Substitutions in a minibinder against HxsD

The target is the His-Xaa-Ser system protein HxsD from Oceanidesulfovibrio.

Target sequence: MTNQSTTSRPLGLLREIMETIGLEATYAYDDLVFASHNVYLVQFPEDAGGSLRLFFNKDCEEDTARAIENAFVQEAARRDLKAVRAGLYELIASEEDEEIEVTLMPEAD

Starting binder, the first parent: QNRRRRIRVSFEGLEKNDDRAERLFLFFYEDLAPKIEKRIAAAKDDEERRRLRRFLERFISLYELIKERRERQ

In silico complex, binder last:
């Protein structure tokens, strides 16, 4: 088992993947890394050896999301990382609560 | 894990100069402000429209406050 398989947050490799496909990592928050222009984000797995989880902005066009997904999965595989498309995310400015909310919405299968 | 997840940043927290909250707000402002404008345009009545306009004004004021604060240092 390599050191990569014992860590769930390979940020350096993630940055390389995102730079290679042309959408750099812009902001990291806990286990989430957001791509530039708020197109998608990547969630680190809970356990070492788990898959990186892609969430696309719900406003992202499907053809764009599919192209990014395919490129990301391919580049991750080159670095012995698994990646899956996991769902969508939404950004909301809530008047009632006077807050910003980011909600990840996983897809079943 | 296939669970719904939420991250929340309160306007009160932004007013208290929380660096982490400020960076998140600035990063998402470009996306959120136009969404509020769309909600104003789609408001069902004048009361909702006026409430949302006041909300947008506050949202912009927070953005300007944070920008000024960060540009000073």
């Amino acid at each position: 088992m390599t050191n990569q398989s014992t860590t769930s947050r390979p940020l350096g490799l993630l940055r390389e993947i995102m730079e290679t496909i042309g959408l750099e990592a812009t902001y990291a928050y806990d286990d989430l890394v957001f791509a530039s222009h708020n197109v998608y984000l990547v969630q680190f797995p809970e356990d070492a050896g788990g898959s990186l989880r892609l969430f696309f902005n719900k406003d992202c066009e499907e053809d764009t999301a599919r192209a990014i997904e395919n490129a990301f999965v391919q580049e991750a595989a080159r670095r012995d990382l698994k990646a899956v498309r996991a769902g969508l995310y939404e950004l909301i400015a809530s008047e009632e609560d006077e807050e910003i909310e980011v909600t990840l919405m996983p897809e079943a299968d | 894990q296939n669970r719904r997840r939420r991250i929340r940043v309160s306007f009160e927290g932004l007013e208290k100069n929380d660096d982490r909250a400020e960076r998140l707000f600035l990063f998402f402002y470009e996306d959120l402000a136009p969404k509020i404008e769309k909600r104003i345009a789609a408001a069902k009545d004048d009361e909702e429209r006026r409430r949302l306009r006041r909300f947008l004004e506050r949202f912009i004021s927070l953005y300007e406050l944070i920008k000024e604060r960060r540009e000073r240092q």

All structures here are modeled, and every effect on binding is a prediction drawn from them, not a measurement.

The binder's L32 rests on target L91, I92, A93 and I100, its F55 on target A93 through E95, and its F59 on A93 and I100. Does L32A/F55L/F59Y leave predicted binding unchanged? No, it falls sharply, and no reliable complex emerges. Shrinking two hydrophobic side chains and adding a hydroxyl to a third probably spoils their shared packing, though no single substitution can be blamed.

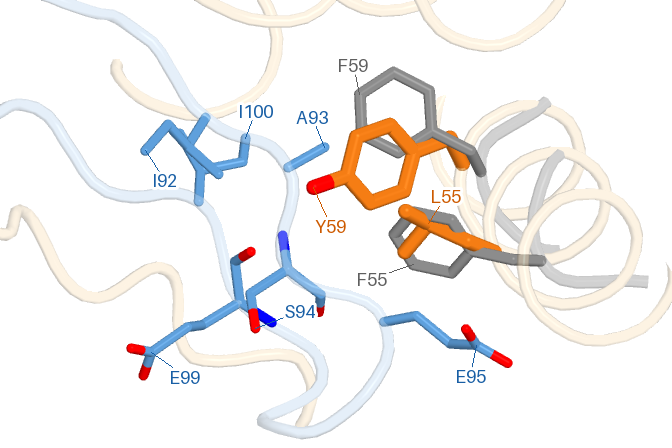
F55L and F59Y, laid onto the parent's pose near target A93, E95 and I100, with old side chains gray, new ones orange and target residues blue. Throughout, dashed lines are the polar contacts of just the one model drawn; the text follows the consensus of the predictions, so the two can differ.

Binder R6 forms a salt bridge with target E101 and leans on T103, while binder L52 grazes target E95. Does R6T/L52Y compromise modeled recognition? No, recognition improves, and this design becomes the parent. T6 hydrogen-bonds to target T103, and Y52 lies against E95. Threonine suits a strand and may more than repay the lost salt bridge, but either substitution could be responsible.

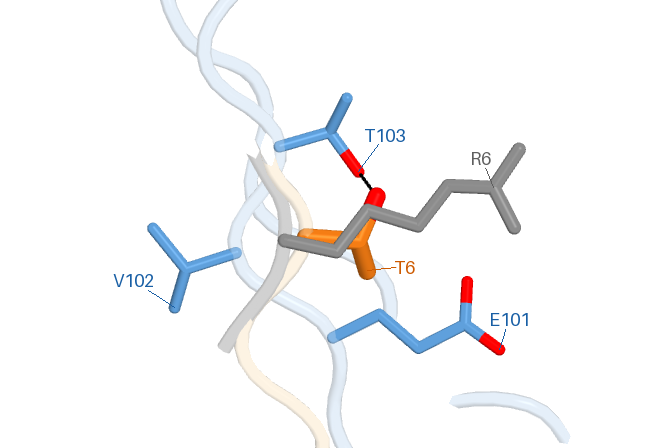
R6T beside target E101, V102 and T103.

Binder S10 brushes target E98 and E99, and binder L24 lies against target Y27. What is the expected outcome of S10D/L24I? Probably much diminished binding. The binder shifts, I24 still meets Y27, and D10 has no lasting contact. Aspartate may be repelled by the glutamates, and beta-branched isoleucine may sit poorly in the helix.

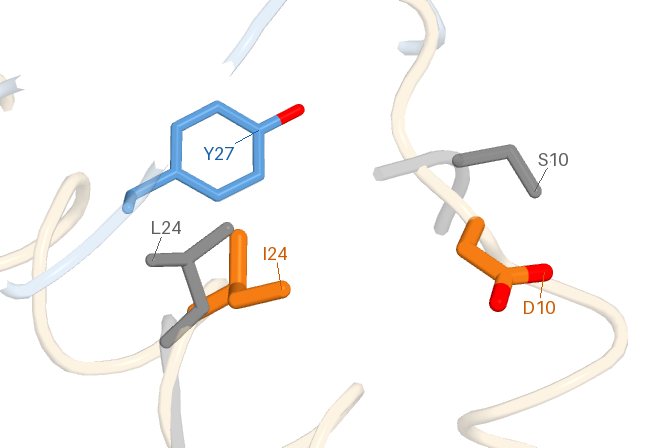
S10D and L24I with target Y27, the parent laid onto the new pose.

In the parent, L24 still touches only target Y27. What would you expect L24F to do to binding strength? Probably strengthen it, and this design becomes the parent. F24 reaches target Y27, Y29, I100 and V102, suggesting that the ring fills hydrophobic space that leucine left open.

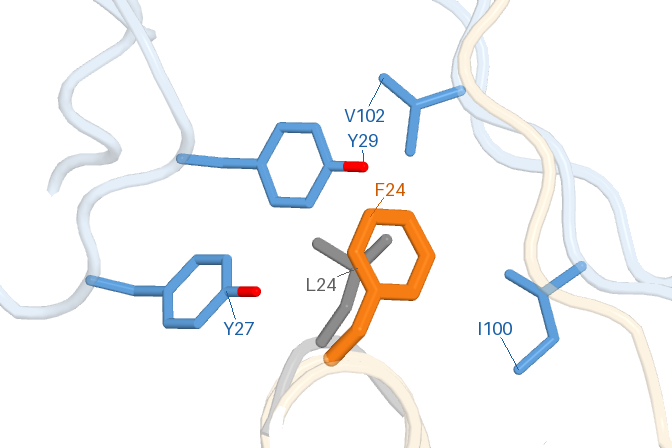
L24F among target Y27, Y29, I100 and V102.

Binder R20 touches target Y29 and pairs with D30. On the same helix, F28 contacts target F34, N38, L91 and V102, and D31 meets N38 and L91. Should R20K/F28L/D31I go into affinity maturation? Yes, it is predicted to boost binding and becomes the parent. K20 and I31 keep their predecessors' partners, and L28 fits against target L91, I100 and V102. Binder F24 trades I100 for F34 and gains a backbone hydrogen bond to Y27. Removing a charge beside greasy L91 plausibly helps, as may the repacking, but the effects cannot be separated.

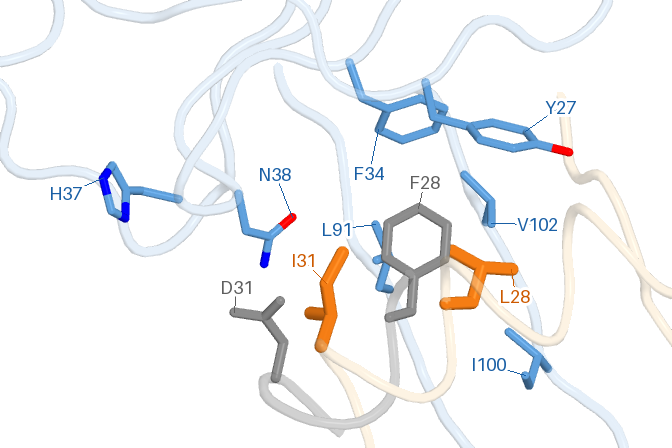
F28L and D31I near target F34, N38, L91, I100 and V102.

Binder N2 skims target R53, P106 and D109, and binder R4 rests on target T103. Does N2V/R4S reduce the predicted hold on the target? Yes, the hold is reduced. V2 settles on P106, but S4 hardly reaches T103. The new contact may not make up for losing arginine's long side chain.

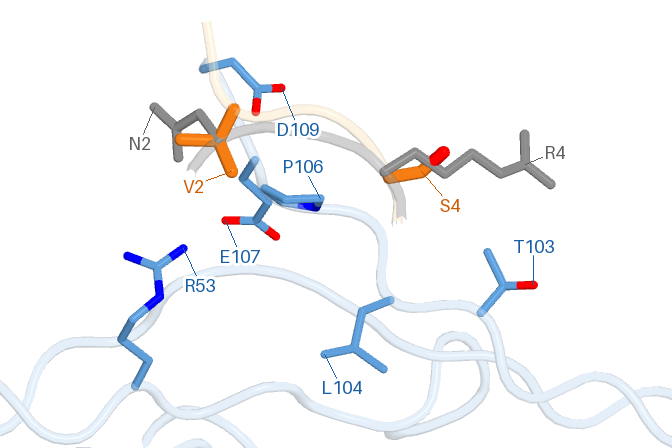
N2V and R4S near target R53, T103 and P106.

Binder F25 covers target I100, and binder F27 meets target Y27 and F34. Does F25L/F27Q leave computed binding unchanged? No, it drops steeply, with no dependable placement of the binder. Smaller or polar replacements probably cover this hydrophobic surface poorly, though which ring matters more is unknown.

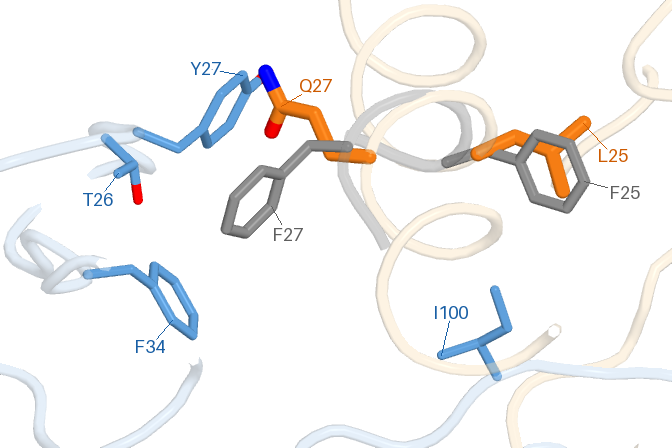
F25L and F27Q, laid onto the parent's pose near target Y27, F34 and I100.

Binder N2 makes only glancing contacts, while binder L28 nestles against target L91, I100 and V102. Does N2E/L28I compromise predicted recognition? Yes, severely. E2 gains a salt bridge to target R53, but I28 misses V102, and binder F24 loses both Y29 and its hydrogen bond to Y27. Branching near the backbone may disturb central packing more than a peripheral charge pair can offset.

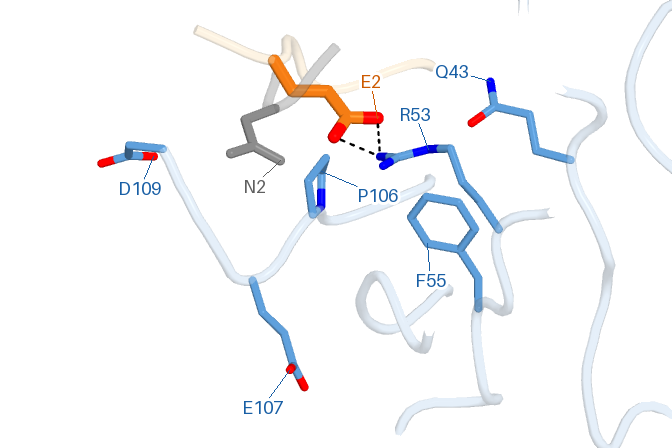
N2E near target R53, P106 and D109.

Binder F55 lies across target A93, S94 and E95. What is the expected outcome of F55Y? Probably diminished binding. Y55 keeps those contacts and hydrogen-bonds to the backbone of target E99, yet binder L32 loses I92 and binder R58 no longer packs against E98. Accommodating the hydroxyl may cost more than its bond returns.

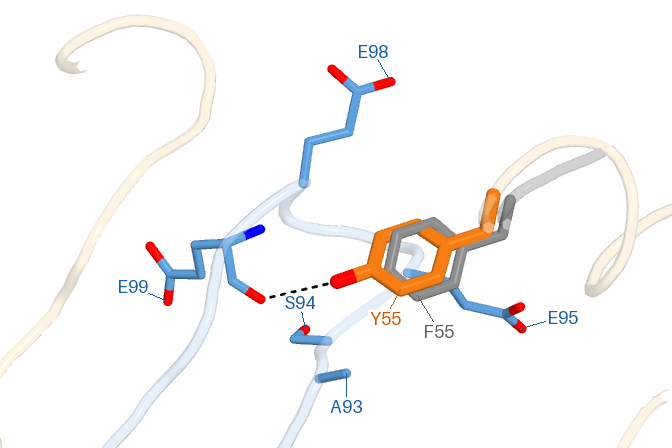
F55Y beside target A93, S94, E95 and E99.

Binder R5 forms a salt bridge with target D31 and pairs backbone to backbone with L104. What would you expect R5G to do to binding strength? Probably weaken it greatly. G5 has neither interaction and only brushes target V102 through L104. Glycine removes the charge, and its flexibility likely loosens the strand pairing.

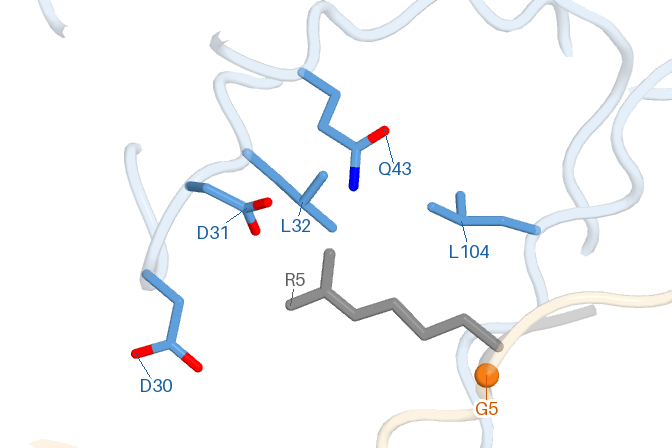
R5G near target D30, D31 and L104.

The parent's F55 spans target A93 through E95. Should F55D go into affinity maturation? No, it is predicted to undermine binding badly, and the model finds no convincing complex. Aspartate gives up the ring's surface and brings negative charge near target E95, both likely penalties.

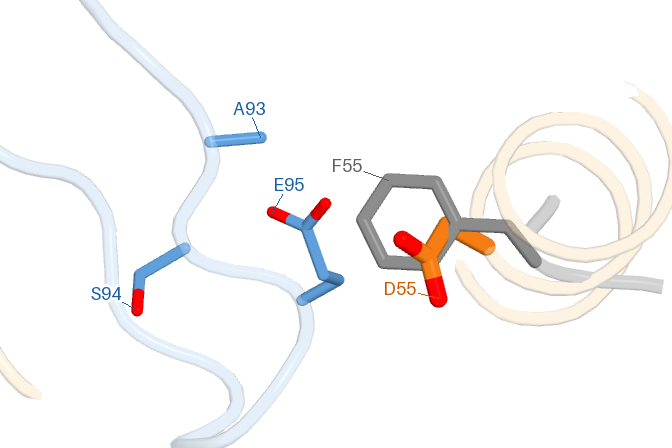
F55D beside target A93, S94 and E95.

Binder F59 rests on target I100. Does F59Q reduce the modeled hold on the target? Yes, drastically, and the binding arrangement becomes uncertain. A polar amide is probably a poor cover for isoleucine, and the ring may also support the binder's own core.

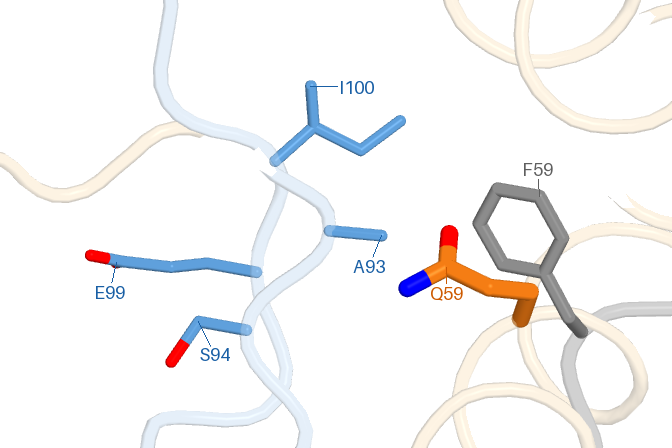
F59Q, laid onto the parent's pose near target A93 and I100.

Binder R23 grazes target Y27, binder F24 contacts target Y27, Y29, F34 and V102, and binder I31 meets target N38 and L91. Does R23A/F24M/I31V leave predicted binding unchanged? No, it goes down. A23 touches Y27 and V31 keeps both partners, but M24 misses F34 and V102, while binder L28 loses I100 and V102. Thinner central packing is the likely cause, although M24 is not tested alone.

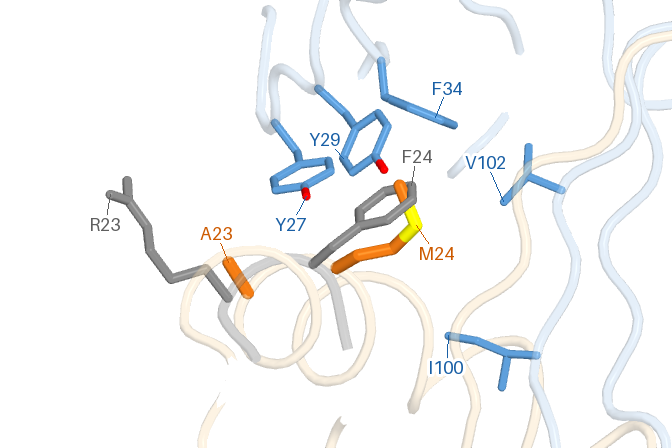
R23A and F24M near target Y27, Y29, F34 and V102.

Binder N2 lies loosely near target P106, binder R5 engages target D31 and L104, and binder I31 touches target N38 and L91. Does N2V/R5Y/I31V compromise computed recognition? Yes, so heavily that no trustworthy complex remains. V2 and V31 each appear in milder setbacks, which casts suspicion on Y5. Like glycine, tyrosine cannot supply the salt bridge.

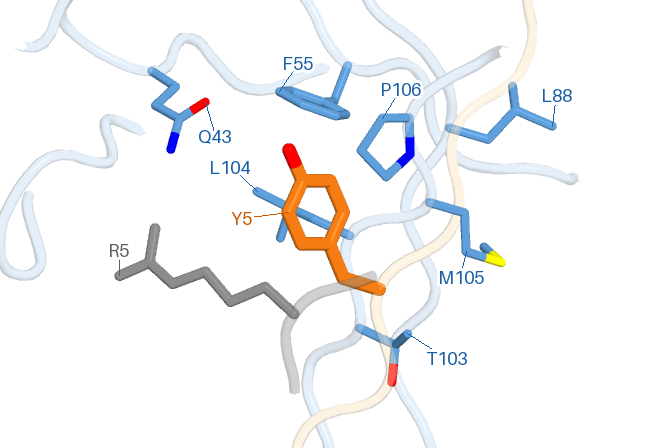
R5Y, laid onto the parent's pose near target Q43, T103 and L104.

Binder S10 skims target E98 and E99, binder K35 skims target L91, and binder F59 covers target I100. What is the expected outcome of S10V/K35R/F59L? Probably far weaker binding. V10 and R35 remain marginal, L59 makes no consistent contact, and binder L32 and I36 lose target I92 and A93, respectively. Leucine may be too short here, though the other substitutions could contribute.

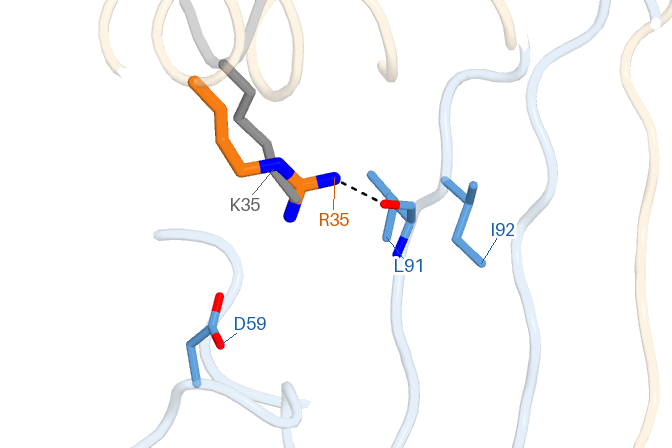
K35R near target D59, L91 and I92.

Binder R23 scarcely meets target Y27, while binder L28 reaches target L91, I100 and V102. What would you expect R23Y/L28V to do to binding strength? Probably weaken it considerably. Y23 lies against Y27 and hydrogen-bonds to the backbone of target T26, but V28 misses V102, and binder K20 loses Y29 and D30. The echo of L28I suggests that beta-branching suits position 28 poorly, although Y23 could also displace K20.

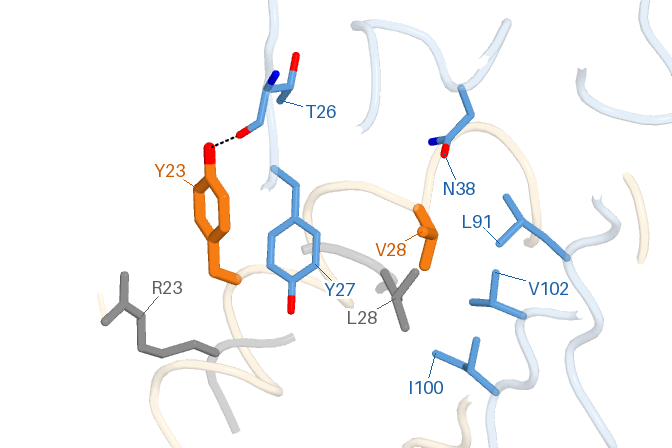
R23Y and L28V near target T26, Y27, L91 and V102.

Binder R3 brushes target L104 and P106, while binder R58 lies against target E98 and forms a salt bridge with it. Should R3V/R58L go into affinity maturation? It is optional, since predicted binding is about the same, and the parent stays. V3 remains marginal and L58 hardly reaches E98, so this salt bridge seems dispensable.

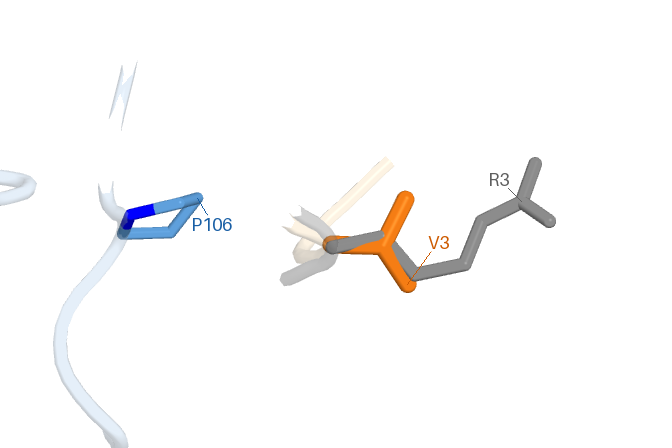
R3V beside target P106.

The best design carries R6T/R20K/L24F/F28L/D31I/L52Y. Its modeled interface is confident, and it is predicted to bind far better than the starting binder.

Final sequence: QNRRRTIRVSFEGLEKNDDKAERFFLFLYEILAPKIEKRIAAAKDDEERRRYRRFLERFISLYELIKERRERQ

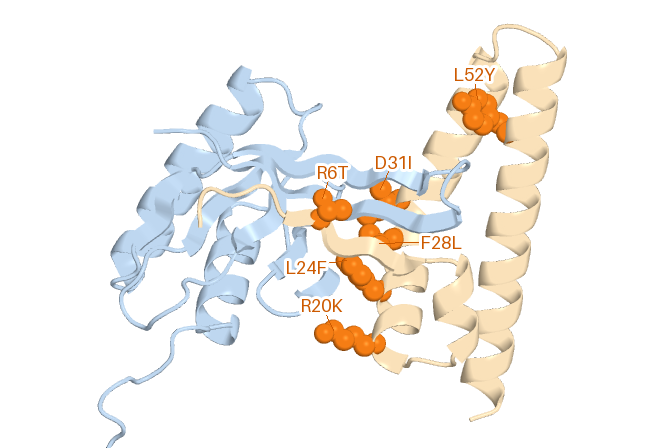
The final complex, with the target pale blue, the binder pale orange and the substituted side chains as orange spheres.

The predictions favor a binder whose backbone at positions 5, 7, 9 and 11 pairs with target L104, V102, I100 and E98. Along that strand they favor arginine at 5, facing target D31, and accommodate threonine at 6, facing T103.

Against the target's hydrophobic face of Y27, Y29, F34, L91, A93, I100 and V102, they favor phenylalanine at binder positions 24, 55 and 59, each supported by a single substitution. Evidence from combined substitutions supports phenylalanine at 25 and 27, leucine at 28 and 32, and isoleucine at 31.

They disfavor glycine at 5, polar groups at 55 and 59 and, less certainly, beta-branching at 24 or 28 and acid at 10. An extra hydrogen bond or salt bridge at the rim is not expected to compensate for disturbed central packing.